# Fitting a nanobody to the helices of a DUF2769 protein

The surface this nanobody covers is mostly helical, with a patch of methionines bordered by lysines and glutamates. It belongs to a DUF2769 domain-containing protein from Methanovulcanius yangii.

Target sequence: MEKFLEMQKKMEEMSPEEKSEMIAKLRGMCICPQCASYTECMKEKDELIYCATGQSECLVRMKECICDECPVKPMMGLINTSYCMQGSEKELRGL

Starting nanobody: DVQLVESGGGLVQPGGSLRLSCAYSGSIYIILLVDWYRQAPGKERELVAGIPMVITRYADSTNYADSVKGRFTISRDSAKNTVYLQMNSLKPEDTAVYYCNAFASRDIDYFNYWGQGTQVTVSS

All structures and binding effects here come from a prediction model, and none is a laboratory measurement. Numbering runs sequentially along each chain, without an antibody scheme. Each variant is built on and compared with the reference, the best design so far. Mutations are always in the nanobody, whose binding loops are CDR1, CDR2 and CDR3.

## CDR1 and CDR2 along the central helix

What happens with L33H and D35G in CDR1? L33 rests against target K25, G28 and M29, while D35 forms a salt bridge with K25. The modelled interface deteriorates sharply, leaving no reliable placement for the nanobody. Histidine may be too polar for leucine's site, and glycine cannot pair with lysine, but their effects are not separable.

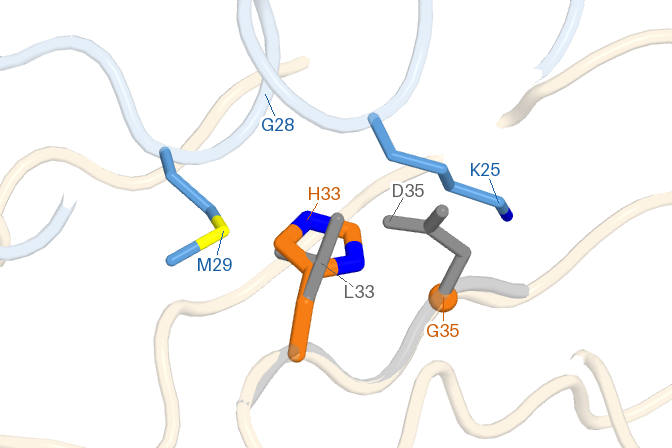
L33H and D35G laid onto the reference pose, with old side chains in gray, new ones in orange and target K25, G28 and M29 in blue. Here and below, any dashes link polar atoms that lie close in one sampled model; the description keeps to bonds found in a majority of the models.

How do P52L and R57K fare in CDR2? P52 only grazes target G28 and M29, and R57 makes a salt bridge with target E69. The modelled interface improves, and this variant becomes the reference. L52 lies against target M29 and P71, while K57 touches E69 without the bridge. In CDR3, I108 trades its packing against target K10 for a backbone hydrogen bond to it. Either the added nonpolar contact or a loop freed of proline could contribute, as could K57.

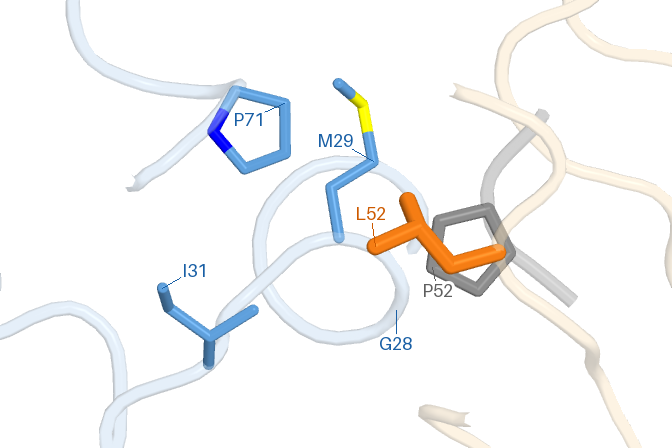
P52L with target G28, M29, I31 and P71.

What about Y58V in CDR2 with I108R in CDR3? Y58 spreads across target I31, Q34, I66 and E69, and I108 meets target E6 and K10. The pair is strongly disfavored by the calculation, which cannot settle on a binding mode. Valine probably covers too little of tyrosine's surface, and arginine may be repelled by K10.

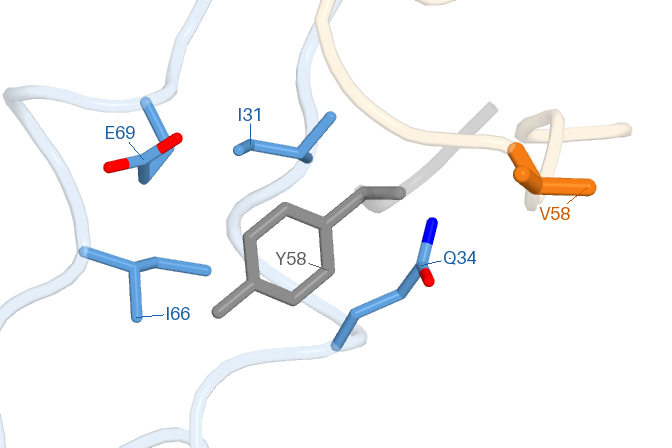
Y58V laid onto the reference pose, with target I31, Q34, I66 and E69.

What do L33D and N101E do around target K25? L33 contacts that lysine along with G28 and M29, and N101 in CDR3 hydrogen-bonds to it. Binding is predicted to diminish greatly, with no trustworthy pose. Acids can pair with lysine, but aspartate at 33 would likely bury a charge against methionine, and glutamate would crowd another beside D35.

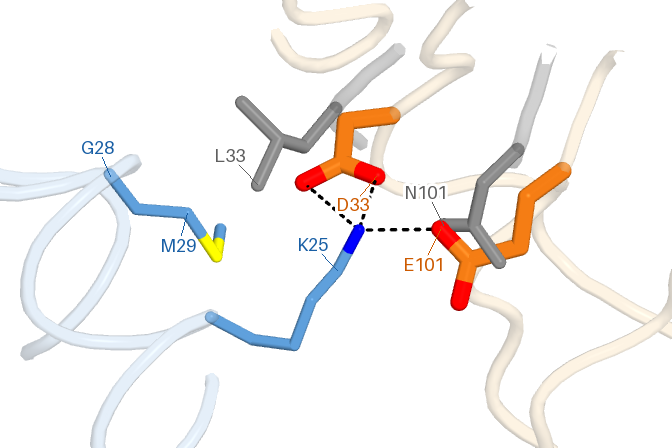
L33D and N101E with target K25, G28 and M29.

## CDR3 and the flanks of the site

How does the model respond to Y58M and D109T? Y58 covers the target patch around I66, while D109 in CDR3 forms a salt bridge with target K10. The modelled interface deteriorates badly, and the pose becomes uncertain. Methionine lacks the flat ring and threonine lacks the charge, so either loss could be responsible.

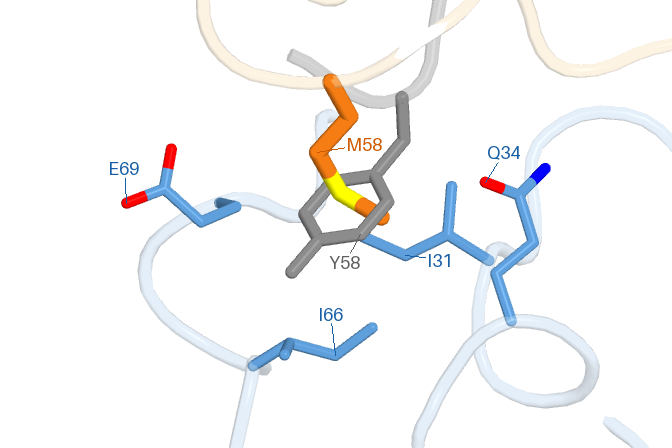
Y58M with target I31, Q34, I66 and E69.

What follows from I108F and N112Q, both in CDR3? I108 sits against target E6 with its backbone bonded to K10, and N112 just brushes target K25. The calculation heavily disfavors this variant and gives no dependable complex. Both replacements keep their chemical character but grow, so limited room is one possible explanation.

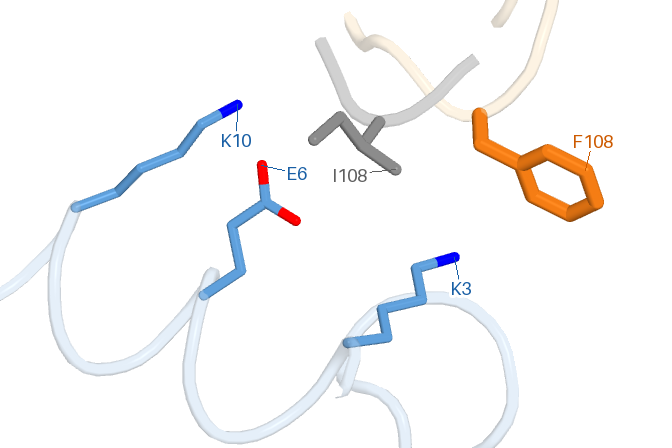
I108F laid onto the reference pose, with target K3, E6 and K10.

What does Y110V do by itself? This CDR3 tyrosine nestles against target M7 and M75 and hydrogen-bonds to the M75 backbone. The mutation is predicted to diminish binding severely, and no convincing pose remains. Valine is nonpolar but probably too short to span the methionines as an aromatic ring does.

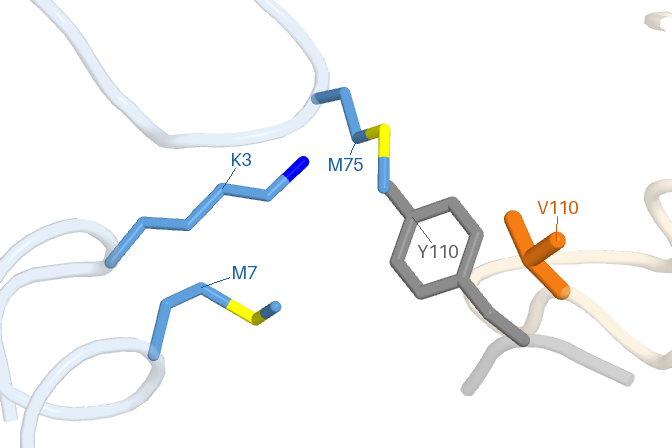
Y110V laid onto the reference pose, with target K3, M7 and M75.

What if D35N and N101D move an acid from CDR1 to CDR3? D35 holds target K25 by a salt bridge, and N101 holds it by a hydrogen bond. The modelled interface deteriorates. D101 takes over the bridge and N112 gains a hydrogen bond to K25, but N35 hardly reaches the lysine and framework Y37 loses its bond to it. The arrangement of partners seems to matter beyond their net charge.

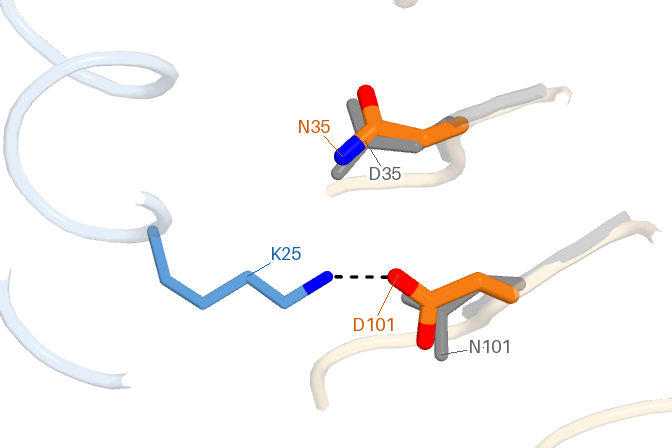
N101D and D35N with target K25.

How does CDR3 take Y110T and N112D? Y110 lies between target M7 and M75, while N112 skims target K25. The pair is strongly disfavored by the calculation, with no clear docking position. Like valine, threonine probably leaves the methionines uncovered, and an extra acid near K25 does not rescue the variant.

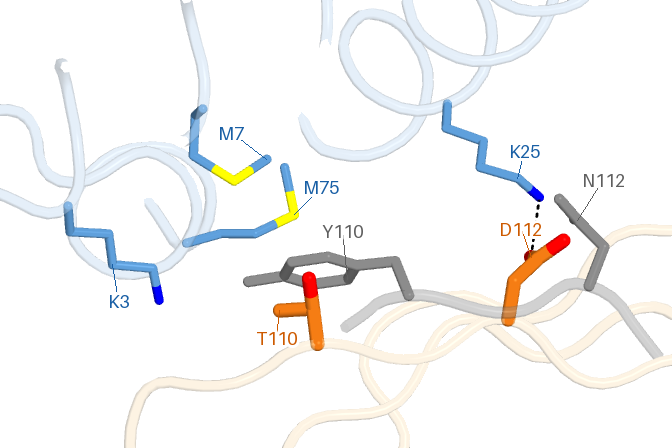
Y110T and N112D with target K3, M7, K25 and M75.

What comes of F103Y with Y110E? F103 in CDR3 sits among target M22, K25, M29 and M75, with Y110 alongside on M7 and M75. Predicted binding diminishes steeply, and the model cannot place the nanobody reliably. A hydroxyl and a carboxylate would both be costly to bury among methionines, though this pair cannot show whether F103Y alone is tolerated.

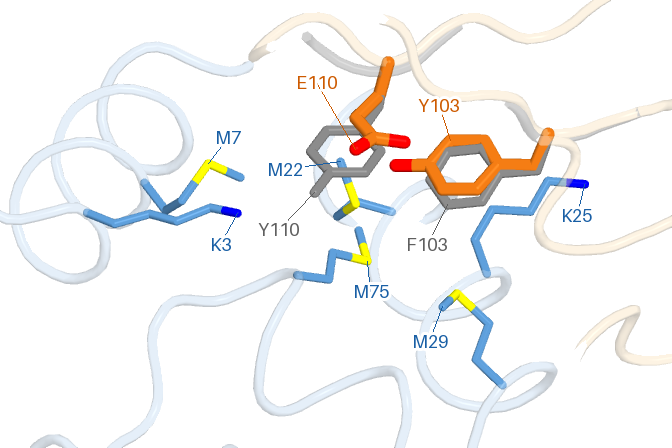
F103Y and Y110E laid onto the reference pose, with target K3, M7, M22, K25, M29 and M75.

## CDR1 and the methionine patch

What does Y29L change? The nanobody's Y29, in CDR1, has no consistent contact with the target. The mutation is predicted to boost binding and joins the reference. Leucine makes no steady contact either, so contacts do not explain the gain, although an effect on loop shape is possible.

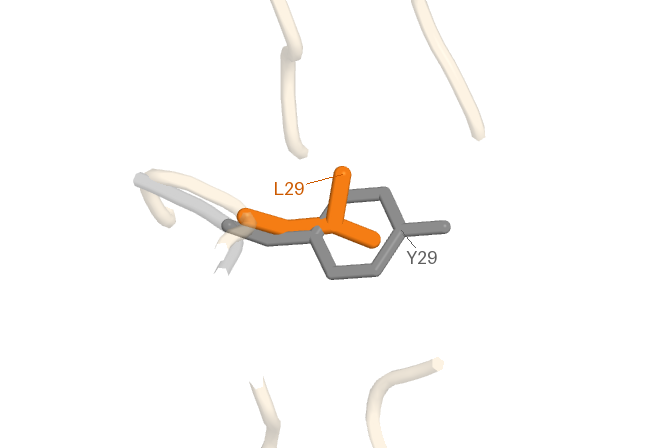
Y29L, with no target residue close enough to be drawn.

Where do D35T and T56S lead? D35 forms its salt bridge with target K25, and T56 in CDR2 lightly touches target E69. The modelled interface is essentially unchanged, and the reference stays. T35 and S56 make only glancing contact with those same partners. The bridge therefore looks dispensable here, which hints that the earlier setbacks involving position 35 reflect more than its loss.

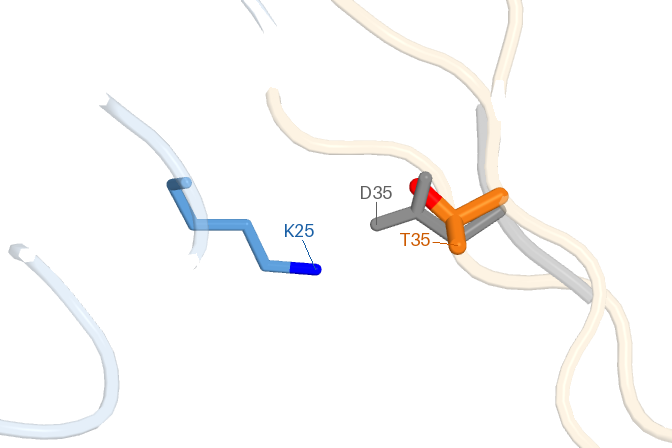
D35T with target K25.

How do L32N and Y110F work out together? L32 in CDR1 leans on target M29, while Y110 contacts target M7 and M75 and bonds to the M75 backbone. The calculation favors the pair, making it the new reference. N32 still meets M29. F110 gives up the hydrogen bond but adds target M22, and I108 now reaches M7. Set beside the valine, threonine and glutamate variants, this suggests the ring matters more than its hydroxyl, though N32 may share the credit.

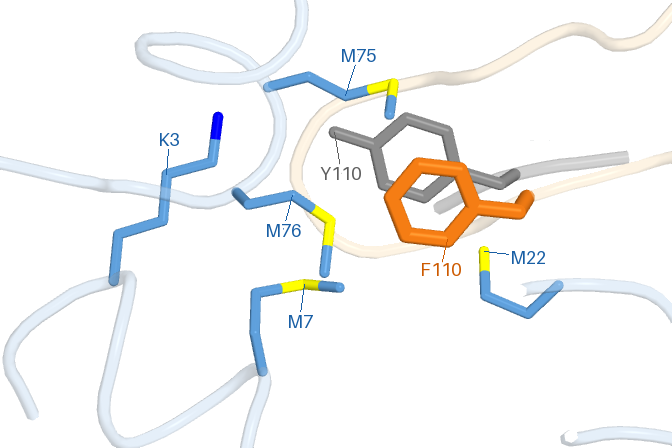
Y110F with target K3, M7, M22, M75 and M76.

## CDR2 and its neighbors around target G28

What is the effect of V34M and L52G? The nanobody's V34, in CDR1, has no steady target contact, while L52 presses on target M29 and P71. The modelled interface improves, and both mutations are carried forward. M34 also lacks steady contact, and G52 only skims target G28. Nearby, the A59 backbone gains a hydrogen bond to target Q34, framework S61 switches its bond from Q34 to the G28 backbone, and Y58 leaves target I31. Glycine may let CDR2 settle differently, although M34 could also contribute.

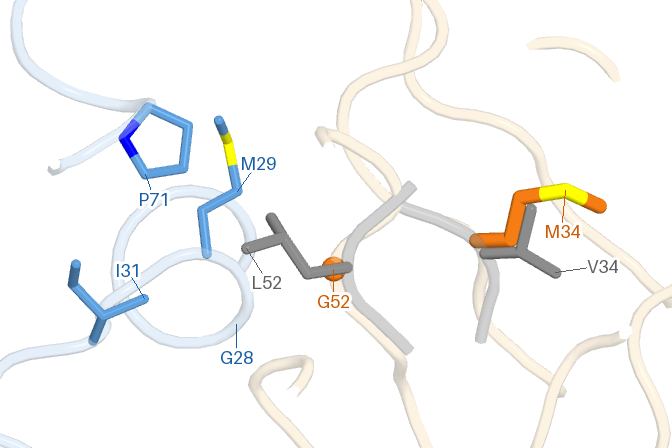
L52G and V34M with target G28, M29, I31 and P71.

What happens when I28T accompanies G52P? The nanobody's I28, in CDR1, makes no lasting target contact, and G52 grazes target G28. This variant is disfavored by the calculation and is dropped. T28 and P52 touch the target as little as their predecessors, but the new A59 and S61 hydrogen bonds disappear. Proline's rigidity may prevent the loop shape that supports them, though I28T could play a part.

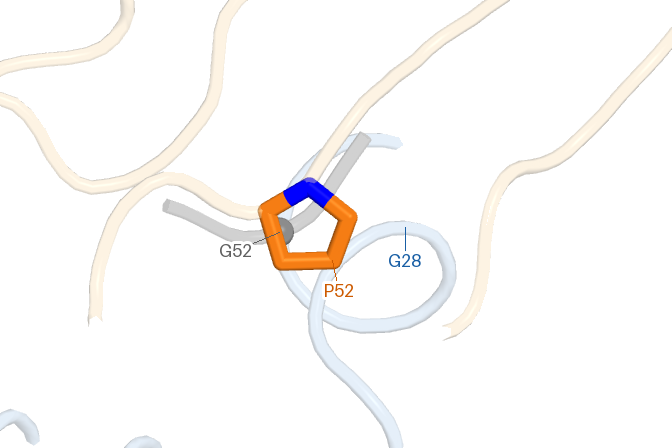
G52P with target G28.

How do Y58L and F103M fare? Y58 covers target Q34, I66 and E69, and F103 contacts target M22, K25, M29 and M75. The modelled interface deteriorates greatly. The nanobody takes a different pose, with L58 against target Q55 and E57, and M103 against target V60, R61, M62 and M85. Nonpolar character alone apparently cannot hold the original site when both rings are gone.

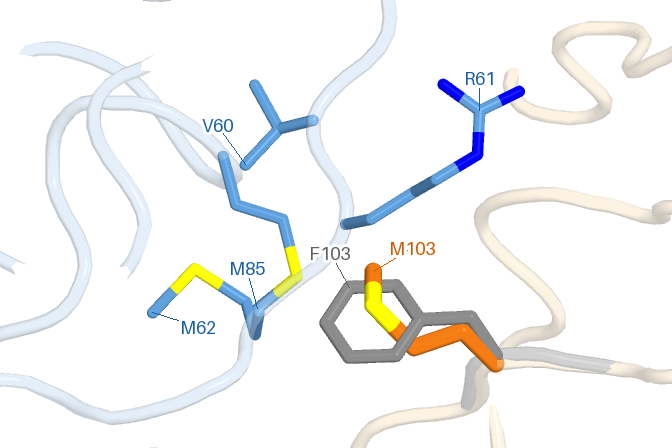
F103M with target V60, R61, M62 and M85, with the old binder laid onto the new pose.

And what does G52T do alone? G52 has just a light contact with target G28. The mutation is predicted to diminish binding substantially, so the reference stands. T52 reaches target M29, and S61 shifts its hydrogen bond from the backbone of target G28 to that of C30. A branched side chain may displace the loop, costing more than the extra contact returns.

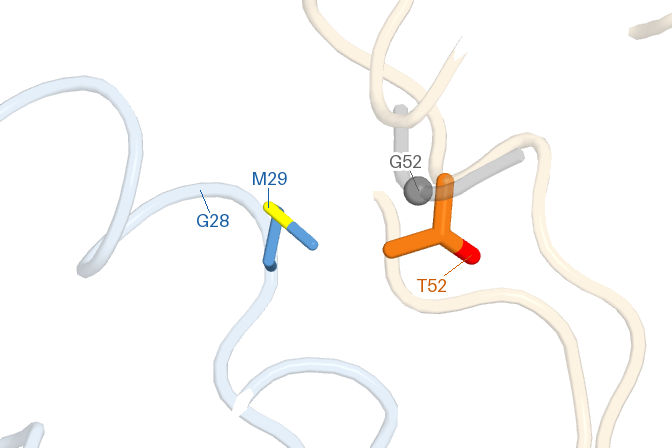
G52T with target G28 and M29.

## What this surface wants

The best design carries Y29L, L32N, V34M, P52G, R57K and Y110F. Its modelled interface is confident and greatly improved over the start.

Its sequence is: DVQLVESGGGLVQPGGSLRLSCAYSGSILIINLMDWYRQAPGKERELVAGIGMVITKYADSTNYADSVKGRFTISRDSAKNTVYLQMNSLKPEDTAVYYCNAFASRDIDFFNYWGQGTQVTVSS

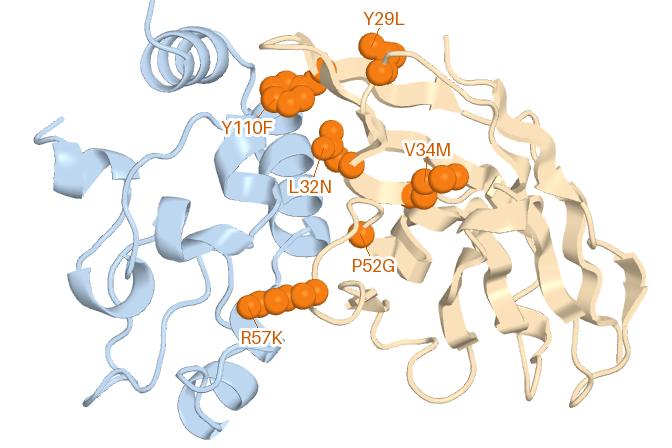
The whole final complex, with the target pale blue, the nanobody pale orange and side chains that differ from the start as orange spheres.

The predictions favor aromatic rings at nanobody positions 103 and 110, with nonpolar L33 alongside, covering target M7, M22, M29 and M75. At 110 the hydroxyl appears optional. Y58 covers the flank at target Q34, I66 and E69, while I108 and acidic D109 hold the helix bearing K10. Support for most of these positions comes from paired mutations, so their individual weights are uncertain.

Target K25 appears best served by hydrogen bonds from the nanobody's Y37 and N101, with either aspartate or threonine at 35. Glycine is favored at 52, alongside hydrogen bonds from A59 and S61, and leucine at 29 helps without steady contact.

The calculations argue against trading the aromatic rings for nonaromatic side chains, burying charge among the methionines, enlarging 108 and 112 together, and putting threonine or, less certainly, proline at 52.